Biochemist: How does a small helical protein cover exposed aromatic rings on a set of strands while also satisfying the charged and polar groups around them? That is the problem posed by this site on a DUF1905 domain-containing protein.

The target sequence is: MLIKFAAELWVWDARKSETWTFVTLPEDASEEIHELSEGLRRGFGSLRVRATIGTSKWTTSIFPGNGGKAYALPVKRAIRTAQSLDVGDVATVTVELIDI

The starting minibinder, 94 residues long, is: SIEEILEELMELVGKLTKFARSVGEHEVADDLIKAMAVLMDNEGEGFEAIKKVFKSLFKKLAKYRGKKIEKIIKAFLKAMEELEEEYEEAAEND

Co-folded model of the target and the binder:
Amino acid sequence: MLIKFAAELWVWDARKSETWTFVTLPEDASEEIHELSEGLRRGFGSLRVRATIGTSKWTTSIFPGNGGKAYALPVKRAIRTAQSLDVGDVATVTVELIDI
Amino acid sequence: SIEEILEELMELVGKLTKFARSVGEHEVADDLIKAMAVLMDNEGEGFEAIKKVFKSLFKKLAKYRGKKIEKIIKAFLKAMEELEEEYEEAAEND
Repeated sequence: MLIKFAAELWVWDARKSETWTFVTLPEDASEEIHELSEGLRRGFGSLRVRATIGTSKWTTSIFPGNGGKAYALPVKRAIRTAQSLDVGDVATVTVELIDI
Repeated sequence: SIEEILEELMELVGKLTKFARSVGEHEVADDLIKAMAVLMDNEGEGFEAIKKVFKSLFKKLAKYRGKKIEKIIKAFLKAMEELEEEYEEAAEND
């Protein structure tokens, strides 16, 4: 399953000095992923994905937010640097589910 | 292996998240999920920062005085130390 979407980069400020950056998958895509992944057994419901932004491709996981209606994808610093992305920018993201 | 330790951490955080929600600490549960996302996306870089985050979240749960939860927290922190050691060994050998 492959999903392409535009999303704004947002930051999680865990401890004021500790910040990490994410994008949120669209609600309709998140709900479809949640339904298709029913029966998978991974702790709190994470799913392995191959992500693409521009020329950057990497393997990571998406995590259910809001009961599976808002999956979050971490966007690590190496990817943001390679694609010249900052918090608040909109990126075109492709996510491919690996184990589905 | 790294993957085996990550699977153990995911199982333990699932139990902690369920506990946090059961006591009404939904924000802590959401933060545990985000912190685990960071940990799983981490290849040993910034490990101390994410460890501090988990410890801070665990302190918020400490007021509920659960011996079972305290065992799970201890197991989680031990597994995090083992994960850190595995990343250090991988960096030396690769």

Structural biologist: All the structures and binding effects we discuss are computed, not measured. The binder's second helix lies across the target's Trp12, Trp20, Phe22 and Phe63. Its first helix meets the target loop carrying Arg42 and Phe44, and its third reaches Trp12, Ala14, Arg15 and Trp20.

Biochemist: What does Asp31Asn do in the binder's second helix?

Structural biologist: It is predicted to be harmless, but no help. Both side chains lie against target Trp12 and hydrogen-bond to it, so the negative charge seems dispensable. The starting design remains the current lead.

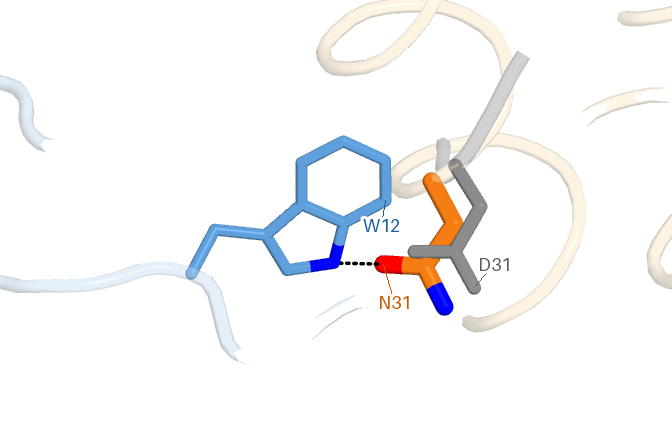
Asp31Asn beside target Trp12, with the old side chain gray, the new one orange and target residues blue. Only one of the repeated predictions is pictured each time, with dashes for its possible hydrogen bonds; the text goes by what most predictions agree on, which may be fewer bonds.

Biochemist: And Ile50Leu, in the third helix?

Structural biologist: Predicted binding is about the same, so isoleucine stays. Leucine also rests against target Trp20, suggesting that the ring accepts either branching pattern.

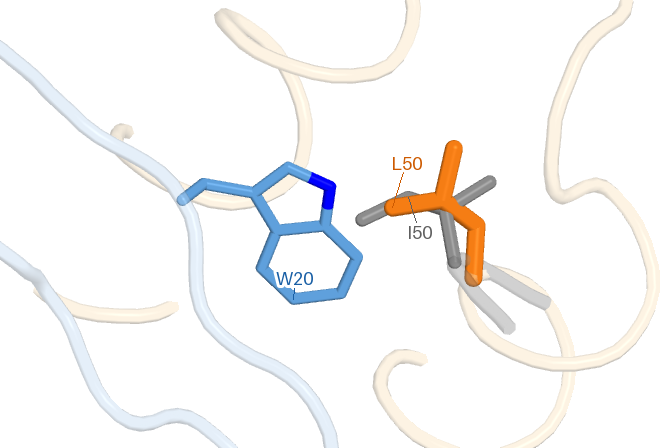
Ile50Leu beside target Trp20.

Biochemist: What about Ser56Gln, farther along that helix?

Structural biologist: The predicted effect is neutral, and the mutation is not kept. Serine only grazes target Arg15. The longer glutamine reaches Ala14 too, but neither contact is substantial.

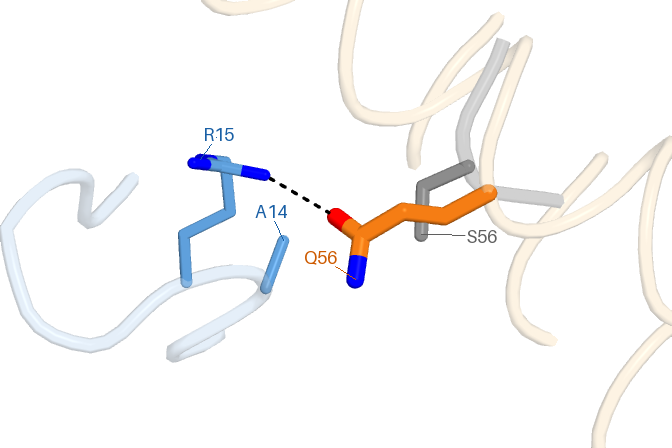
Ser56Gln with target Ala14 and Arg15.

Biochemist: How does a variant combining Ala35Ile in the second helix with Ile50Met fare?

Structural biologist: It is about as likely to bind, by the model, and is set aside. Ile35 adds target Trp20 to alanine's contact with Trp12, and binder Glu43 gains a salt bridge to target Lys76. However, Met50 only brushes Trp20, while binder Ala37 and Val53 lose target Phe22 and Trp12, respectively. The gains and losses may cancel.

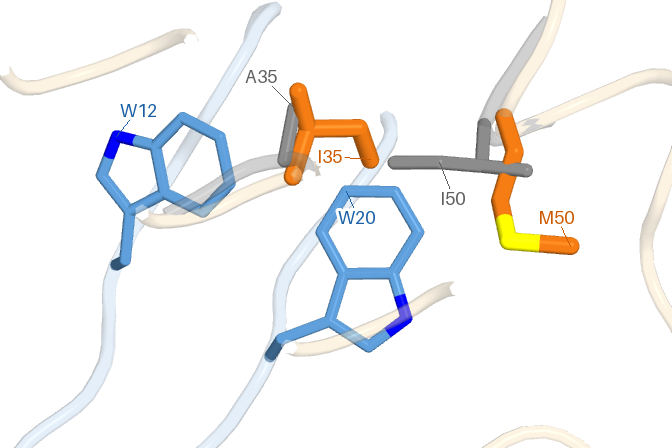
Ala35Ile and Ile50Met with target Trp12 and Trp20.

Biochemist: What happens with Met10Ser, in the first helix?

Structural biologist: This variant is predicted to bind more tightly and becomes the current lead. Methionine lies against target Arg42, whereas serine sits against Phe44. Binder Met40 also gains Phe44 and Ile33 gains target Pro64, although Ala37 loses target Phe22. A small polar residue may let the target loop settle better against the helices.

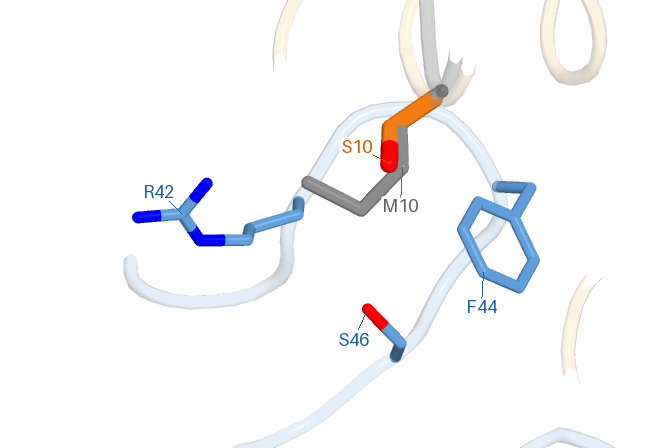
Met10Ser with target Arg42, Phe44 and Ser46.

Biochemist: On that background, what does Ser56Asp do?

Structural biologist: It leaves predicted binding essentially unchanged, so serine stays. A glancing contact with target Arg15 becomes a salt bridge, but the attraction may only repay the cost of drawing both charges away from water.

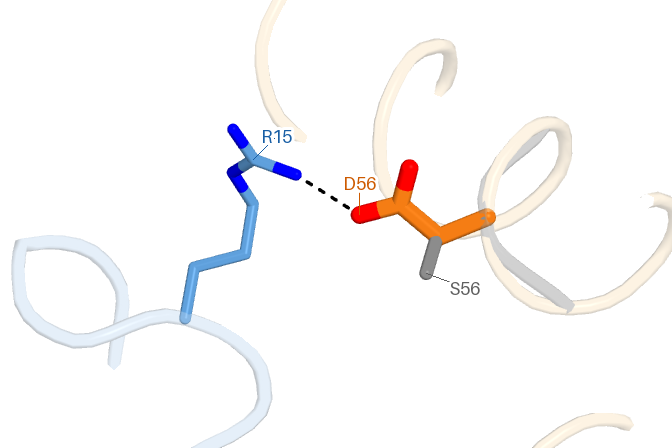
Ser56Asp beside target Arg15.

Biochemist: And Lys52Ala, also in the third helix?

Structural biologist: That is predicted to be harmless, though it is not carried forward. Lysine lies along target Arg15, and alanine hardly reaches it. Either that packing matters little, or removing a positive charge near arginine offsets its loss.

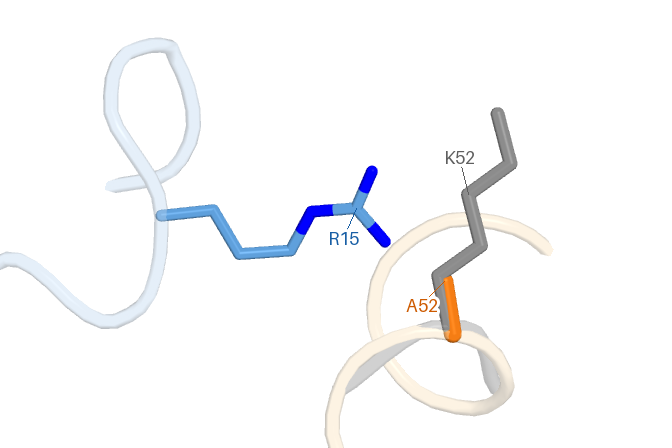
Lys52Ala beside target Arg15.

Biochemist: What is the effect of Lys34Met, in the second helix?

Structural biologist: The predicted effect is negative, so lysine stays. Methionine preserves the contacts with target Trp10, Trp12 and Phe22 and adds Ala72, but loses lysine's hydrogen bond to Asn66. Despite some new packing elsewhere, binder Asp31 loses its hydrogen bond to Trp12, and Val53 loses target Trp12 and Trp20. Lysine probably suits this spot because it offers a hydrocarbon stem to the rings and a charged tip to the loop.

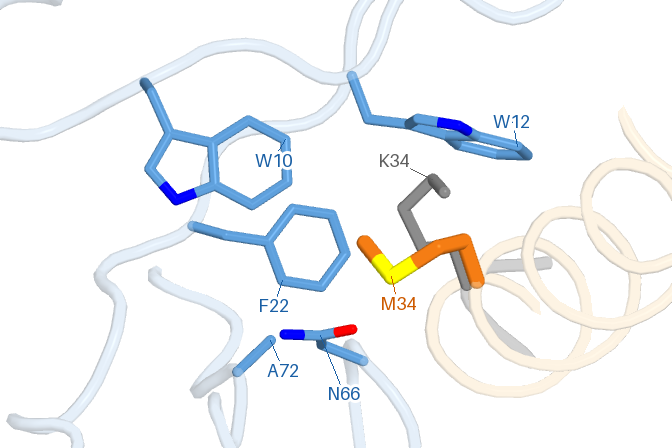
Lys34Met among target Trp10, Trp12, Phe22, Asn66 and Ala72.

Biochemist: How about Glu11Pro, in the first helix?

Structural biologist: The model finds no real difference, and the current lead stands. Both residues merely skim target Gly43. Binder Val38 gains contact with target Trp12, and binder Glu45 pairs with target Arg77, but proline's tendency to strain helices may offset any benefit.

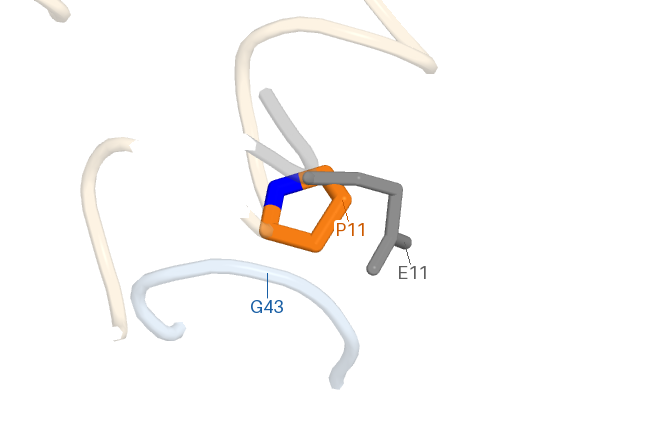
Glu11Pro beside target Gly43.

Biochemist: What does Gly46Glu do in the loop between the second and third helices?

Structural biologist: It is predicted to be helpful and joins the current lead. Glycine has no stable contact, while glutamate lies against target Trp20 and hydrogen-bonds to it. Binder Val38 also gains target Phe22, and Asp41 gains target Pro74 and a hydrogen bond to Trp58. These additions apparently outweigh the nearby negative charge of target Glu18 and binder Ile33's loss of Pro64.

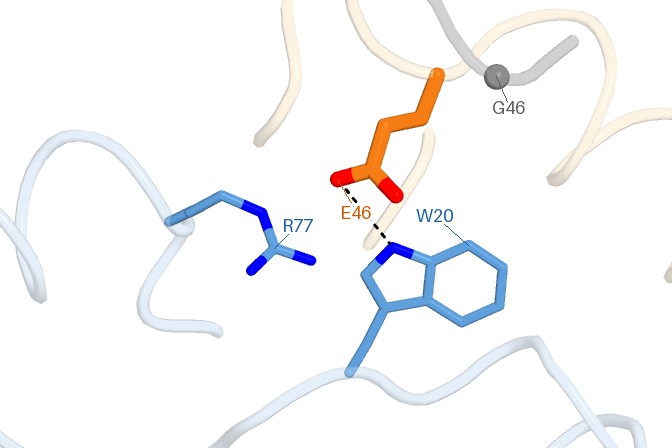
Gly46Glu with target Trp20 and Arg77.

Biochemist: And Asp41Glu, in the second helix?

Structural biologist: That variant is predicted to bind more weakly and is dropped. Aspartate hydrogen-bonds to target Trp58, Thr60 and Lys76. Glutamate keeps the bonds to Trp58 and the Lys76 backbone, but loses Thr60 and the bond from its own backbone to Lys76. The charge is identical, so the extra methylene probably spoils the fit.

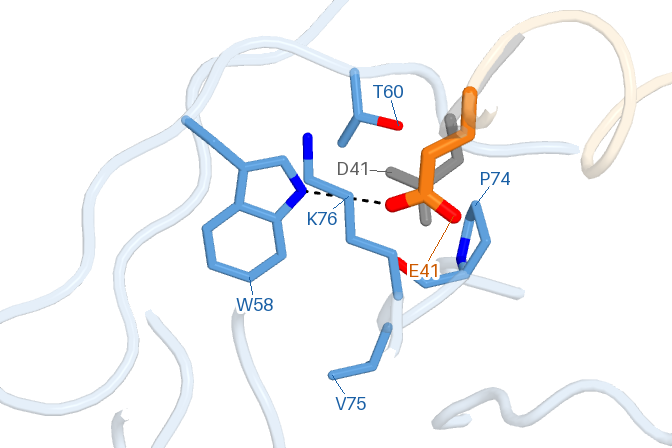
Asp41Glu among target Trp58, Thr60, Pro74, Val75 and Lys76.

Biochemist: How does Ser56Asp behave now that the binder carries Glu46?

Structural biologist: Its predicted effect is again neutral, and it is left out. The light touch on target Arg15 once more becomes a salt bridge without evident benefit.

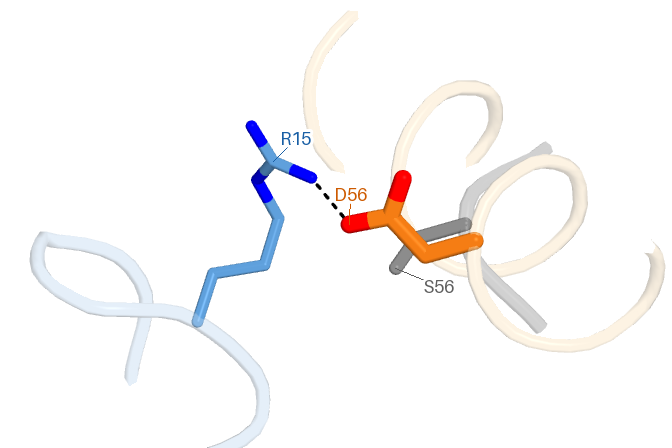
Ser56Asp with target Arg15.

Biochemist: What about Lys34Gln together with Lys52Ile?

Structural biologist: The pair is predicted to be harmful, so both lysines stay. Gln34 contacts and hydrogen-bonds to target Trp12, but gives up Trp10, Phe22, Phe63 and the bond to Asn66. Ile52 still lies against target Arg15. The losses at binder position 34 look the likelier cause, though this variant cannot separate the mutations.

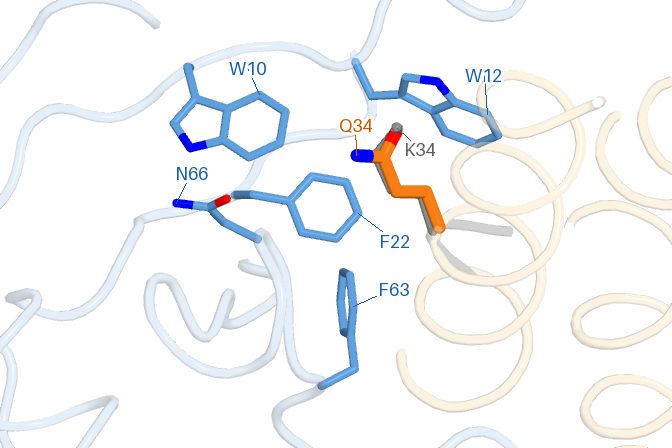
Lys34Gln among target Trp10, Trp12, Phe22, Phe63 and Asn66.

Biochemist: What comes of Asp30Ala, in the second helix?

Structural biologist: It is predicted to be harmless, without displacing the current lead. Aspartate rests against target Asn66 and hydrogen-bonds to the Gly67 backbone, whereas alanine only brushes Asn66. That bond appears dispensable in this design.

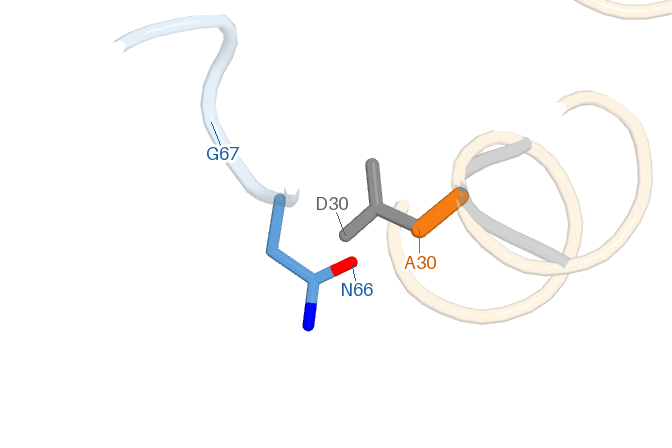
Asp30Ala with target Asn66 and Gly67.

Biochemist: And Ala37Gly with Met40Leu, in the same helix?

Structural biologist: This variant is more likely to bind, by the model, and becomes the current lead. Alanine's packing against target Phe63 gives way to glycine's faint contacts with Phe44, Phe63 and Pro74. Leucine meets Phe44 as methionine does. The contacts do not explain the gain, and neither mutation can be credited alone.

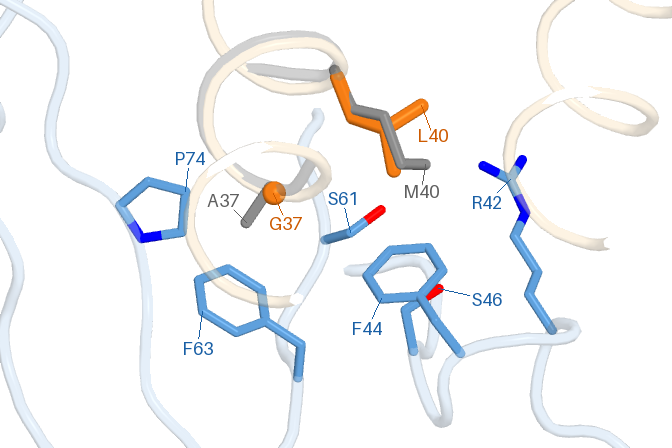
Met40Leu and Ala37Gly with target Arg42, Phe44, Ser46, Ser61, Phe63 and Pro74.

Biochemist: How does Gly14Ala in the first helix fare alongside Glu46Pro?

Structural biologist: The predicted effect is strongly negative, and neither is kept. Ala14 presses against target Gly43 and Phe44, which glycine only skims, while Pro46 loses both the packing and the hydrogen bond with target Trp20. Binder Asp30 and Asp41 also lose hydrogen bonds. Releasing Trp20 is a plausible cause, but crowding by alanine could contribute.

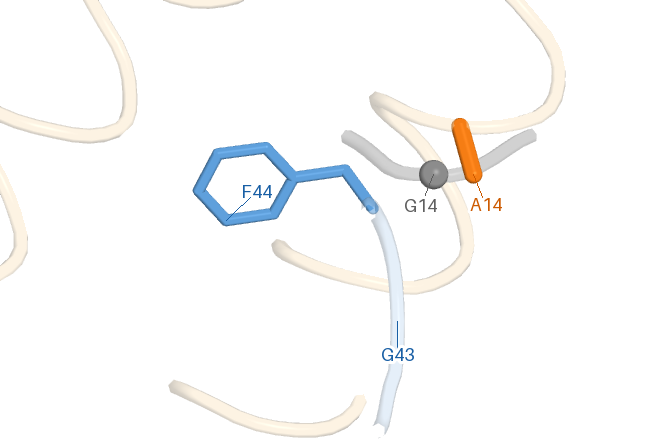
Gly14Ala with target Gly43 and Phe44.

Biochemist: What does Asp30Lys do?

Structural biologist: It makes the design much less likely to bind, by the model, so aspartate stays. Lysine gives up target Asn66 and Gly67 and finds no lasting partner, and binder Asp41 loses its backbone bond to target Lys76. Since alanine is tolerated in the earlier lead, lysine's length or positive charge probably matters more than the missing aspartate.

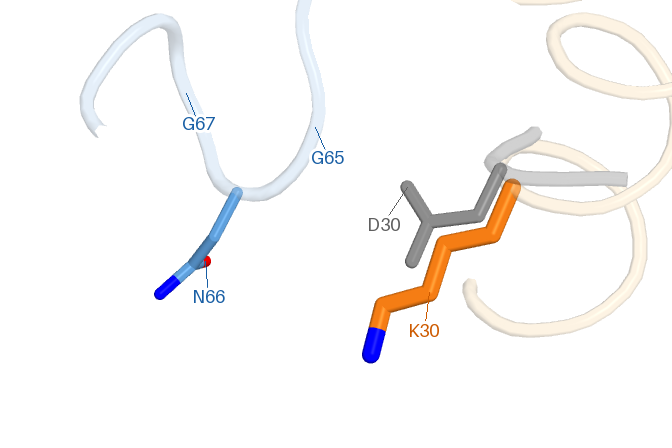
Asp30Lys with target Gly65, Asn66 and Gly67.

Biochemist: And Ser10Ala, back in the first helix?

Structural biologist: That variant is predicted to bind far more weakly and is dropped. Alanine still contacts target Phe44, though binder Asp41 loses its backbone bond to target Lys76. Serine outperforms both methionine and alanine, which suggests that its hydroxyl matters, but the local contacts do not show why.

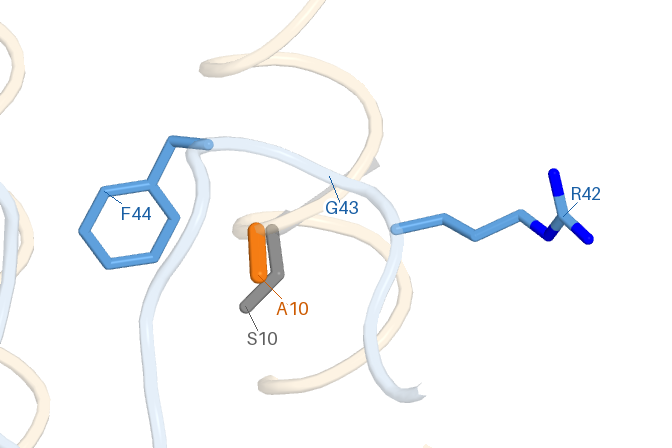
Ser10Ala with target Arg42, Gly43 and Phe44.

Biochemist: What about Asp30Glu?

Structural biologist: It is predicted to be harmful, and the current lead stands. Glutamate trades target Asn66 and Gly67 for a faint touch on Gly65. Binder Lys34 loses its hydrogen bond to Asn66, although Ser10 gains a backbone bond with target Phe44. Taken with alanine and lysine, this suggests that long side chains of either charge fit poorly here.

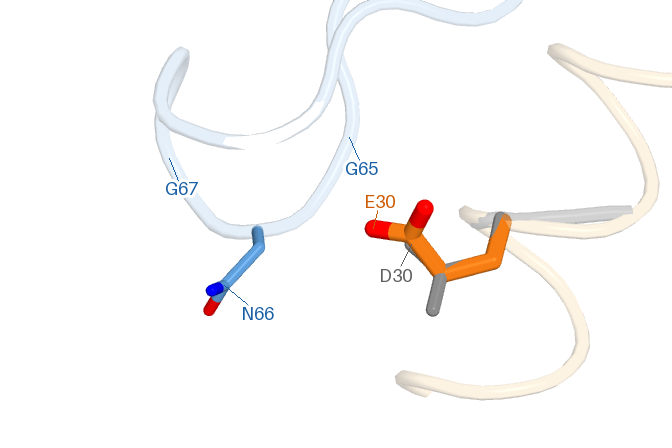
Asp30Glu with target Gly65, Asn66 and Gly67.

Biochemist: Which design comes out best overall?

Structural biologist: The one carrying Met10Ser, Ala37Gly, Met40Leu and Gly46Glu. By the model, it is far more likely to bind than the starting design, and its interface is predicted with confidence.

Its sequence is: SIEEILEELSELVGKLTKFARSVGEHEVADDLIKAMGVLLDNEGEEFEAIKKVFKSLFKKLAKYRGKKIEKIIKAFLKAMEELEEEYEEAAEND

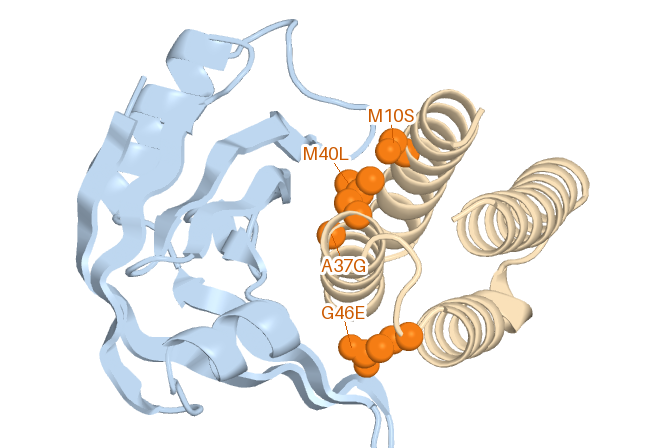
The final complex, with the target pale blue, the binder pale orange and side chains that differ from the start as orange spheres.

Biochemist: So what does this target want from a binder?

Structural biologist: The predictions favor nonpolar cover for its aromatic rings. Binder Val13, Ile33, Met36 and Leu40 gather around target Phe44, while binder Ala35, Val38, Ala49, Ile50 and Val53 cover target Trp12 and Trp20. Glycine at binder position 37 and leucine at 40 are favored as a pair.

They also favor particular polar side chains on the binder. Position 10 does best with small, hydroxyl-bearing serine beside target Phe44. Position 34 suits lysine, which crosses the target's rings to reach Asn66. Position 41 prefers the short aspartate for bonding to target Trp58, Thr60 and Lys76, and position 46 benefits from glutamate against target Trp20.

The predictions argue against lengthening binder residues 30 or 41, removing the hydroxyl at 10, making 34 purely hydrophobic, or combining alanine at 14 with proline at 46. An added salt bridge to target Arg15 brings no predicted gain, so the model appears to favor close fit and well-placed hydrogen bonds around the aromatic rings over extra charge pairs at the edge.